The starting design was a 93-residue minibinder set against the RNA 2',3'-cyclic phosphodiesterase of Fervidicoccus fontis.

Target sequence: MAIEVNDPNVVSKIINIEEQMLSLKVPMKVVEKENLHITLAFIGEISEDTLQDAIEAIKEIEHTKIKAKLKGIGAFPNSNSPRVVWIGVDDKASISIMELYKKVSSSLVAHKVPFEREKDFTPHLTIARIKGRENIKRLASFINEFSSIEIGEVVFDKLKLKKSTLTPKGPIYDDILSKDLREG

Starting binder sequence: MTLFDRVVRRLFGRDRVIRRRGRRYDFAVARRDGLFVVLRHRYDDPDSPVRIYPLDSFDALFDAFMSDDHPRYVGDFSDDDIDFFRDAFEELQ

Modelled complex:
């Protein structure tokens, strides 16, 4: 389950950051503009019956739209050994996304939908995944330089359930259900 | 003989197979019918199934194994695992 970033001006700034990272010549895969999102729950491989339970779980979730300032570049596990590069959110938005995460988690548990649970959930927008260690110090320096960059504001207005299917070319994703969040 | 060893023999038989034990998984890869067929098995859970990934490229493997936005998957598919698979796919070309 995820909330997506769709604002054209913010998306354009994120793509510019990804192009700057690509110029560092570090082996990486950047996230396509159509796939920019914050993941709230990863459900994994599921049966058709479990998919119906997930659909019912998402329908029950009630939350207002979340206004967020996207800011700061970080990495997992850390900026000196980056494997996943991400953009953060402001503290107020982080609290609101955490509330939505807890509602999503509670609804999935109530509907007996297994998912990957995260004790220390931190809202983040993944922008690149690192494929190798060539020139990695250049990326570490980049992340540290932009650790406080302000990207812009977005409004998260939809909660989405997506399905992945593995093909020889990799996973493909289909939208199953999109639930509108309410006006604040 | 482990479940993983049996599956490797059943699927790949006399094919050249390149194997690795990572942090939580046994891996095997062979070239079959124009595809890279990758096996993955969580060896610390004897009841876990052997997963089969028929893929056409290393990029497809990377997308399959790194497709989750869950931050803990970084540890389960390490830098050394990535290097292993890059080298294995190149060798099996």
């Amino acid at each position: 389950m995820a909330i997506e970033v769709n604002d054209p001006n913010v998306v354009s700034k994120i793509i510019n950051i990804e192009e700057q990272m690509l110029s560092l010549k570090v082996p990486m895969k950047v996230v396509e503009k159509e796939n920019l999102h914050i993941t709230l729950a990863f459900i994994g491989e599921i049966s058709e019956d479990t998919l119906q339970d997930a659909i019912e779980a998402i329908k029950e979730i009630e939350h207002t739209k979340i206004k967020a300032k996207l800011k700061g570049i970080g990495a997992f596990p850390n900026s000196n050994s980056p494997r996943v590069v991400w953009i953060g959110v402001d503290d107020k938005a982080s609290i609101s996304i955490m509330e939505l995460y807890k509602k999503v988690s509670s609804s999935l548990v109530a509907h007996k939908v297994p998912f990957e649970r995260e004790k220390d959930f931190t809202p983040h927008l993944t922008i690149a995944r690192i494929k190798g260690r060539e020139n990695i110090k250049r990326l570490a320096s980049f992340i540290n330089e932009f650790s406080s960059i302000e990207i812009g504001e977005v409004v998260f207005d939809k909660l989405k359930l997506k399905k992945s299917t593995l093909t020889p070319k990799g996973p493909i994703y289909d939208d199953i259900l999109s639930k509108d969040l309410r006006e604040g | 003989m482990t479940l993983f060893d049996r599956v490797v023999r059943r699927l790949f038989g006399r094919d050249r197979v390149i194997r690795r034990r990572g942090r939580r998984y046994d891996f095997a890869v062979a070239r079959r019918d124009g595809l890279f067929v990758v096996l993955r098995h969580r060896y610390d859970d004897p009841d876990s199934p052997v997963r089969i990934y028929p893929l056409d490229s290393f990029d497809a493997l990377f997308d399959a194994f790194m497709s989750d936005d869950h931050p803990r998957y970084v540890g389960d598919f390490s830098d050394d695992d990535i290097d292993f698979f890059r080298d294995a796919f190149e060798e099996l070309q």

Every structure here was computed, and each effect comes from a model's assessment of the interface rather than from measurement.

The binder's second helix lay along target residues R129 to K131, and the following loop placed D69 in a salt bridge with target R129. Binder V74 and F77 offered backbone hydrogen bonds to target R83, while the fourth helix faced R83 and R133 with aspartates. On the other flank, binder Y53 and D56 met the target's L166 to K169 stretch. Each step made one swap in the template, meaning the best design up to that point.

## Step 1: P71K

P71K ranked lower than the starting design. The proline, in the binder's third helix, had rested against target F76 and E118, whereas the lysine found no lasting partner, even with that glutamate nearby. A compact ring probably suited this spot better than a long, flexible chain.

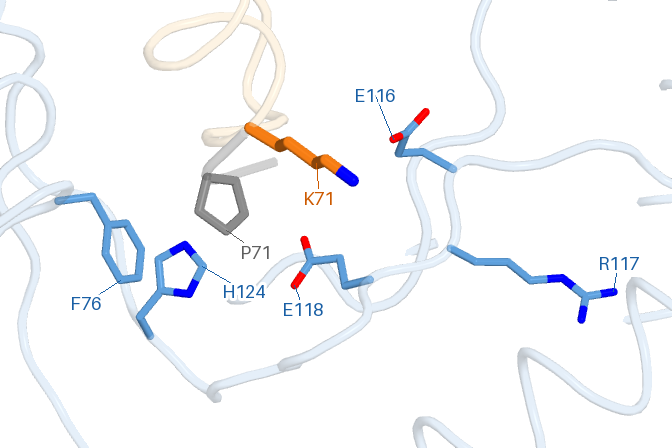
P71K near target F76 and E118, with the old side chain in gray, the new one in orange and target residues in blue. In every panel, a dashed line is a polar contact in that particular model; only those that persist from model to model count as bonds in the text.

## Step 2: F62D

F62D was strongly disfavored by the calculation. From the second helix, the phenylalanine had lain against target R129, I130 and K131. With aspartate, the model could not place the binder reliably, so the new contacts were unknown. Arginine and lysine have long hydrocarbon stems, and covering these may have been the ring's job.

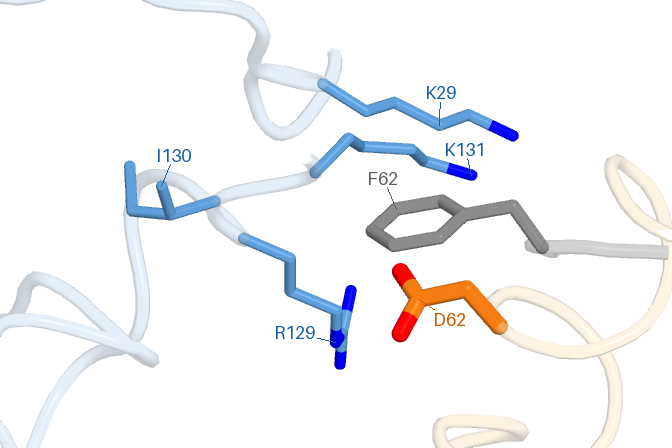
F62D beside target R129, I130 and K131.

## Step 3: M66V

M66V gave a poorer predicted binder. The methionine, also in the second helix, had leaned on target R129 and hydrogen-bonded to it through the backbone. Valine left the binder's placement uncertain. It is shorter and less comfortable in a helix, and either property could have mattered.

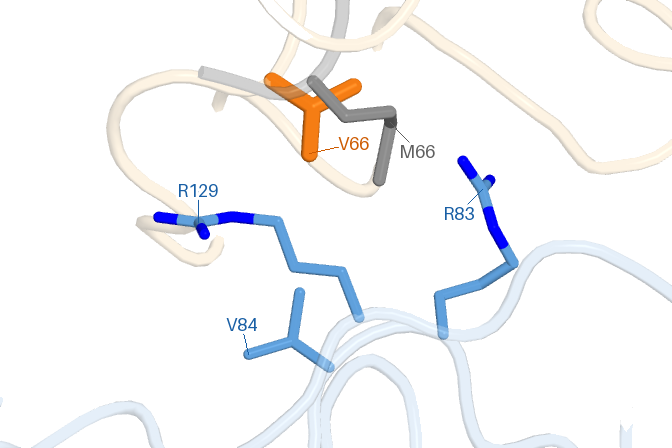
M66V with target R83, V84 and R129.

## Step 4: D79M

With D79M, the design ranked far higher and became the template. The aspartate in the fourth helix had formed salt bridges with target R83 and R133. Methionine gave these up but kept touching both arginines, and it also reached I130 and G132. Meanwhile binder D69 lost hydrogen bonds to target H37 and T39 and met V84. Nonpolar contact between the arginines seemed to be worth more than pairing their charges.

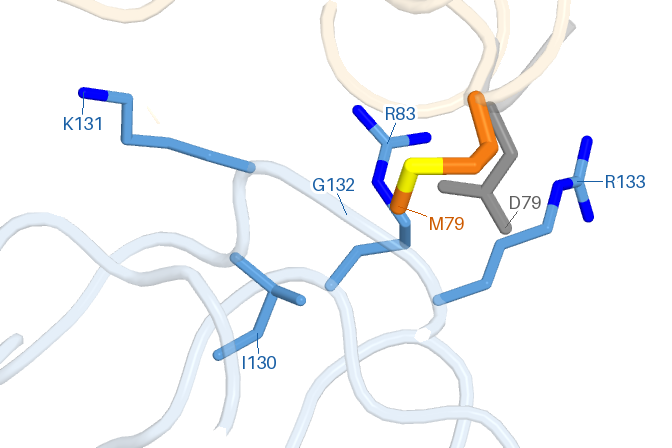
D79M among target R83, I130, G132 and R133.

## Step 5: F77V

The calculation disfavored F77V. This loop residue kept its backbone hydrogen bond to target R83, while binder D69 lost touch with target V84 and binder L55 met P168. The direct contact did not explain the drop; perhaps the ring supported the binder's own loop.

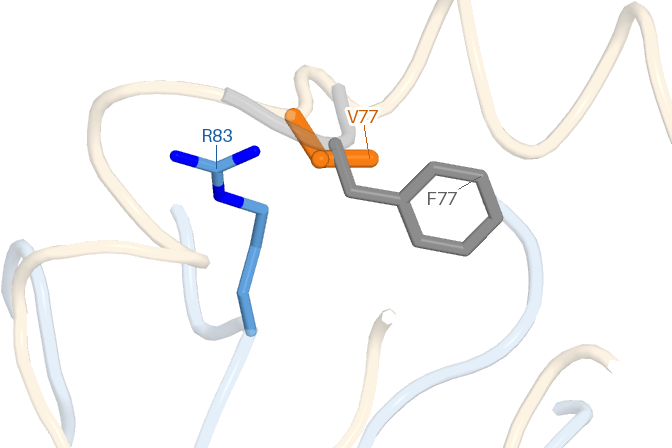
F77V next to target R83.

## Step 6: L55M

L55M made a better predicted binder and was carried forward alongside D79M. Leucine, on the fourth strand, had only grazed target L166, T167 and P168. Methionine settled against L166, and binder A64 joined it there. The longer, more flexible side chain plausibly fitted this hydrophobic patch more closely.

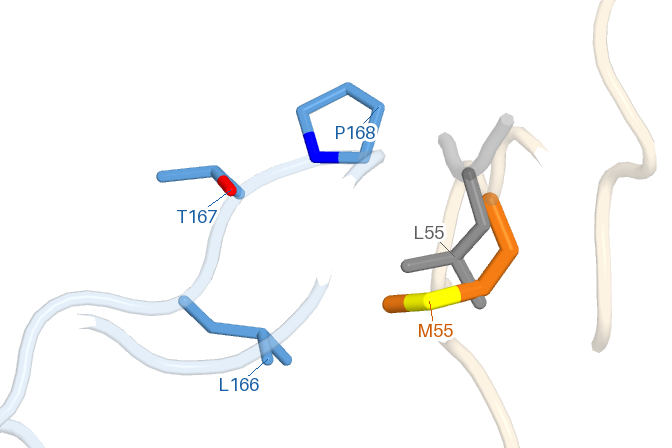
L55M facing target L166, T167 and P168.

## Step 7: F77V

On the updated template, F77V again ranked lower. The backbone bond to target R83 survived, and binder H70 gained a hydrogen bond to E118, but binder A64 and M66 lost their side-on contacts with target L166 and R129. The repeat supported an indirect role for the phenylalanine.

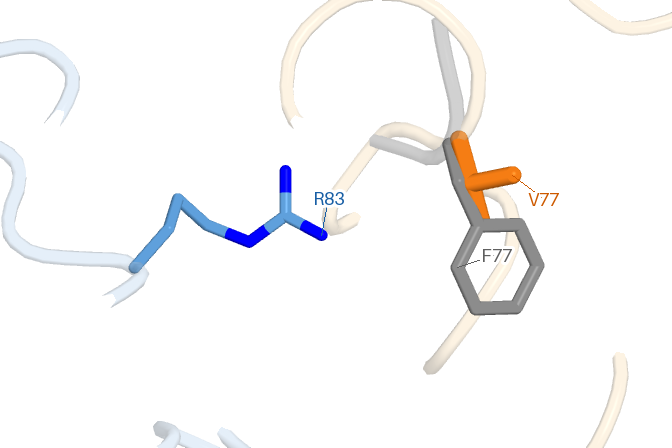
F77V and target R83.

## Step 8: I82Q

By the model, I82Q was less likely to bind. Isoleucine in the fourth helix had just brushed target R83, I130 and K131. Glutamine hydrogen-bonded to R83 and the K131 backbone, but binder V74 lost its backbone bond to R83, and binder A64 left L166. The new bonds may have come at the expense of the existing fit.

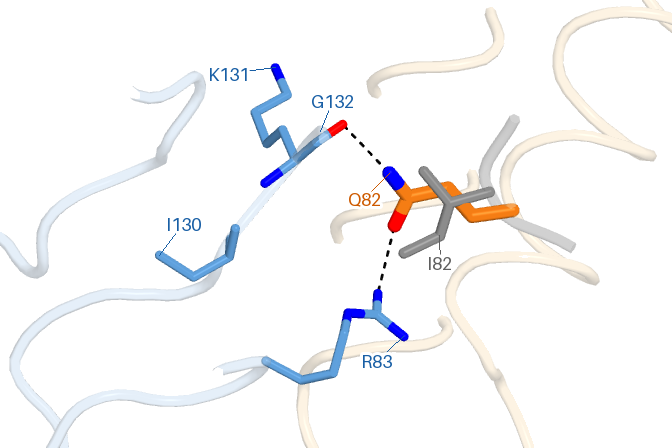
I82Q near target R83, I130 and K131.

## Step 9: F62D

Repeated on this template, F62D ranked far lower. This time its contacts could be read: aspartate formed salt bridges with target R83 and K131, but lacked the ring's contacts with R129 and I130. Binder V74 also lost its bond to R83. Complementary charge was apparently no substitute for a broad nonpolar surface.

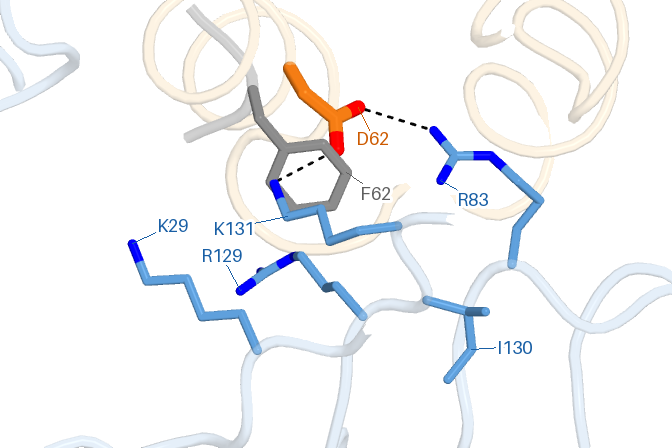
F62D with target R83, R129, I130 and K131.

## Step 10: M79Y

M79Y was a poorer predicted binder than the template. Tyrosine kept methionine's partners, target R83, I130, G132 and R133, and added a hydrogen bond to the backbone of P82. However, binder D69 lost its links to target V84 and T126, and A64 left L166. Accommodating a rigid ring may have shifted the rest of the binder.

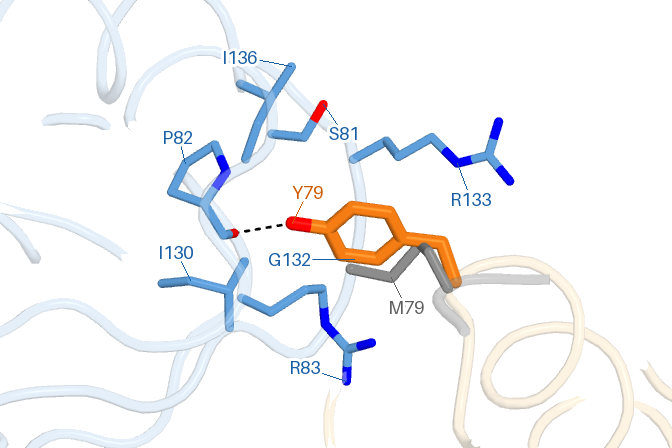
M79Y amid target P82, R83, I130, G132 and R133.

## Step 11: M79F

M79F was disfavored by the calculation. Phenylalanine touched the same target residues as methionine, plus K131, yet binder A64 and D69 again parted from target L166 and V84. Since this ring had no hydroxyl, the difficulty shared with tyrosine was probably bulk or stiffness.

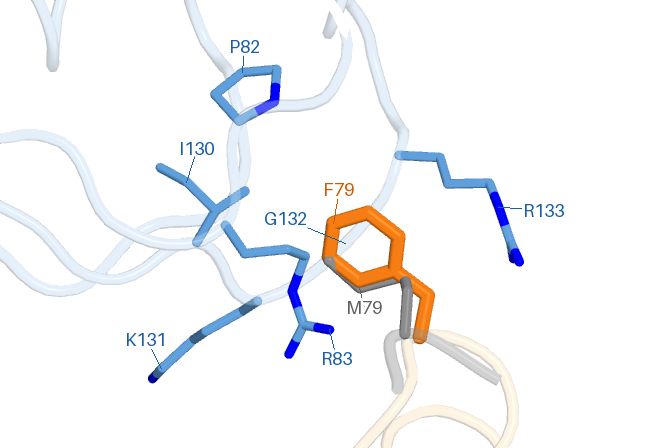
M79F against target R83 and I130 through R133.

## Step 12: M79S

The swap M79S ranked lower. Serine hydrogen-bonded to target R83 but gave up methionine's close fit across R83, I130, G132 and R133. Taken with aspartate and the rings, this suggested a site that needed filling by something both nonpolar and flexible.

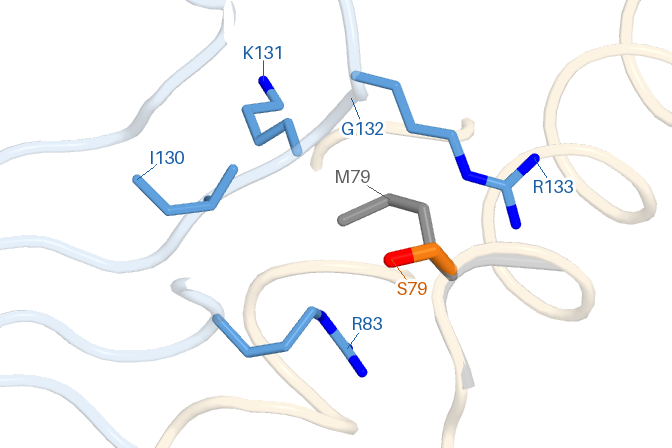
M79S near target R83, I130, G132 and R133.

## Step 13: I82D

I82D left the design less likely to bind, by the model. Where isoleucine had made only glancing contact, aspartate formed a salt bridge with target R83. As with glutamine, binder V74 lost its backbone bond to that arginine and A64 left L166. Both polar replacements may have drawn R83 away from a more useful arrangement.

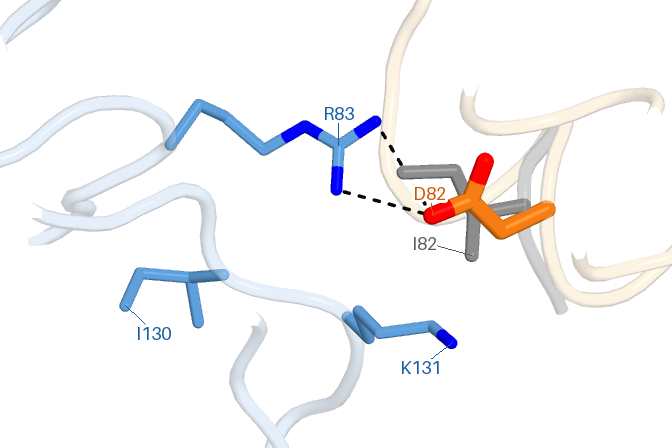
I82D beside target R83, I130 and K131.

## Step 14: H70S

The calculation favored H70S, which joined D79M and L55M in the template. Histidine in this loop had simply rested against target E118; serine kept the contact and added a hydrogen bond. Nearby, binder S67 engaged target F42 and Y173, and D69 moved against R129 as M66 eased off it. A small hydroxyl side chain may have let the loop seat more closely.

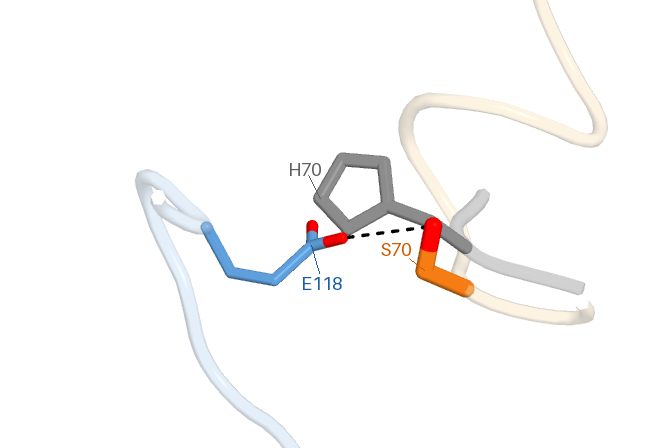
H70S next to target E118.

## Step 15: D56W

D56W ranked about level with the template and was not kept. This loop position retained its backbone hydrogen bond with target P168, while tryptophan traded the salt bridge to K169 for contact along that lysine. The exchange appeared roughly even.

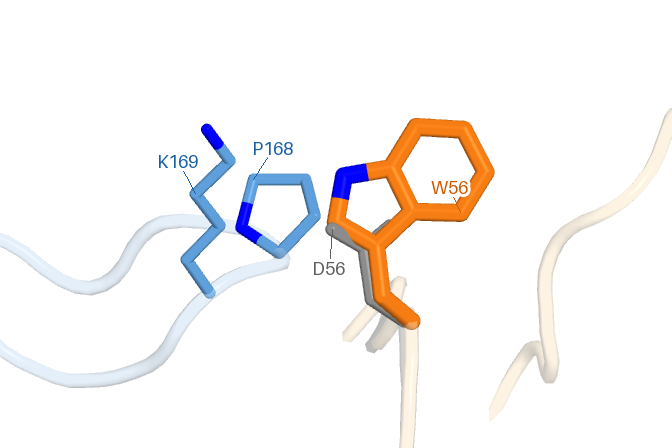
D56W with target P168 and K169.

## Step 16: H41F

H41F left predicted binding essentially unchanged, and the template stayed as it was. Neither side chain at this position on the third strand made lasting contact with the target, which fitted the neutral result.

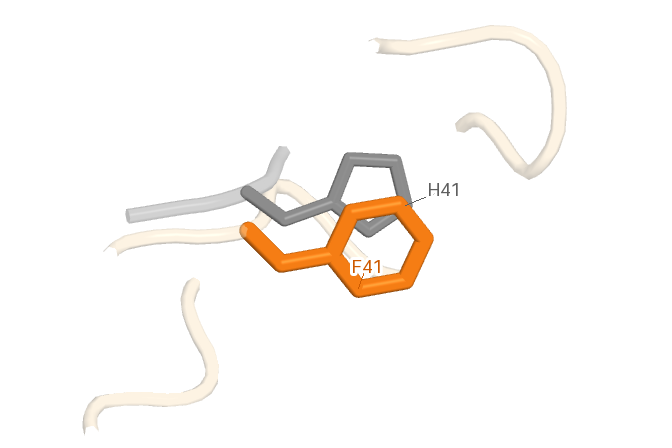
H41F, with no target residue close enough to be drawn.

## Step 17: D68N

The calculation had no real preference for D68N, so it was not adopted. Like aspartate, asparagine in this loop touched target F42. It added a hydrogen bond to E116, but binder S67 lost its contacts with F42 and Y173, and these changes may have cancelled out.

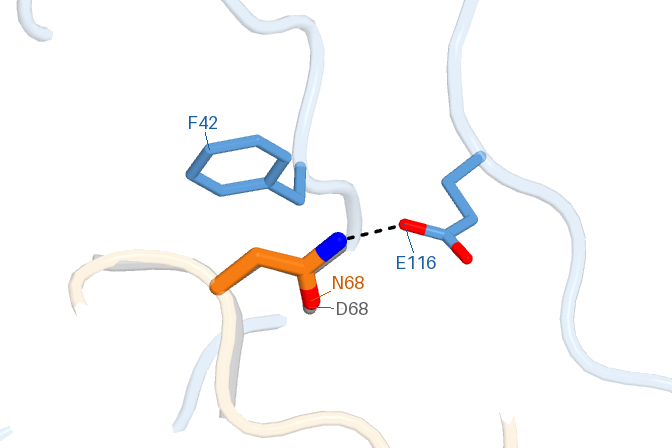
D68N near target F42 and E116.

## The final design

The best design carried L55M+H70S+D79M. It ranked far higher than the start, and its interface was predicted with confidence.

Final binder sequence: MTLFDRVVRRLFGRDRVIRRRGRRYDFAVARRDGLFVVLRHRYDDPDSPVRIYPMDSFDALFDAFMSDDSPRYVGDFSMDDIDFFRDAFEELQ

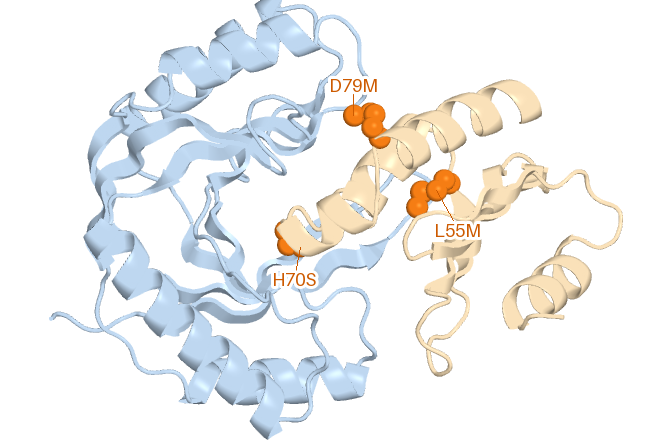
The whole final complex, with the target in pale blue, the binder in pale orange and side chains that differ from the start as orange spheres.

For this target, the predictions favored nonpolar cover over the basic surface formed by R83 and R129 to R133. The binder supplied it with an aromatic ring at position 62 and a flexible methionine at 79. Methionine was also preferred at 55, near target L166, although that contact did not stand out in the final model. At 70, the preference was for a small hydrogen-bond donor facing target E118.

The calculation also favored keeping binder M66, P71, F77 and I82, and the final interface retained the backbone bonds from V74 and F77 to target R83. Salt bridges remained from binder D59, D63, D69 and D83, though these residues were never varied. Positions 41, 56 and 68 tolerated the swaps tried. What the predictions argued against was aspartate at 62, a ring or short polar side chain at 79, and a polar one at 82, even when it made an appealing new bond.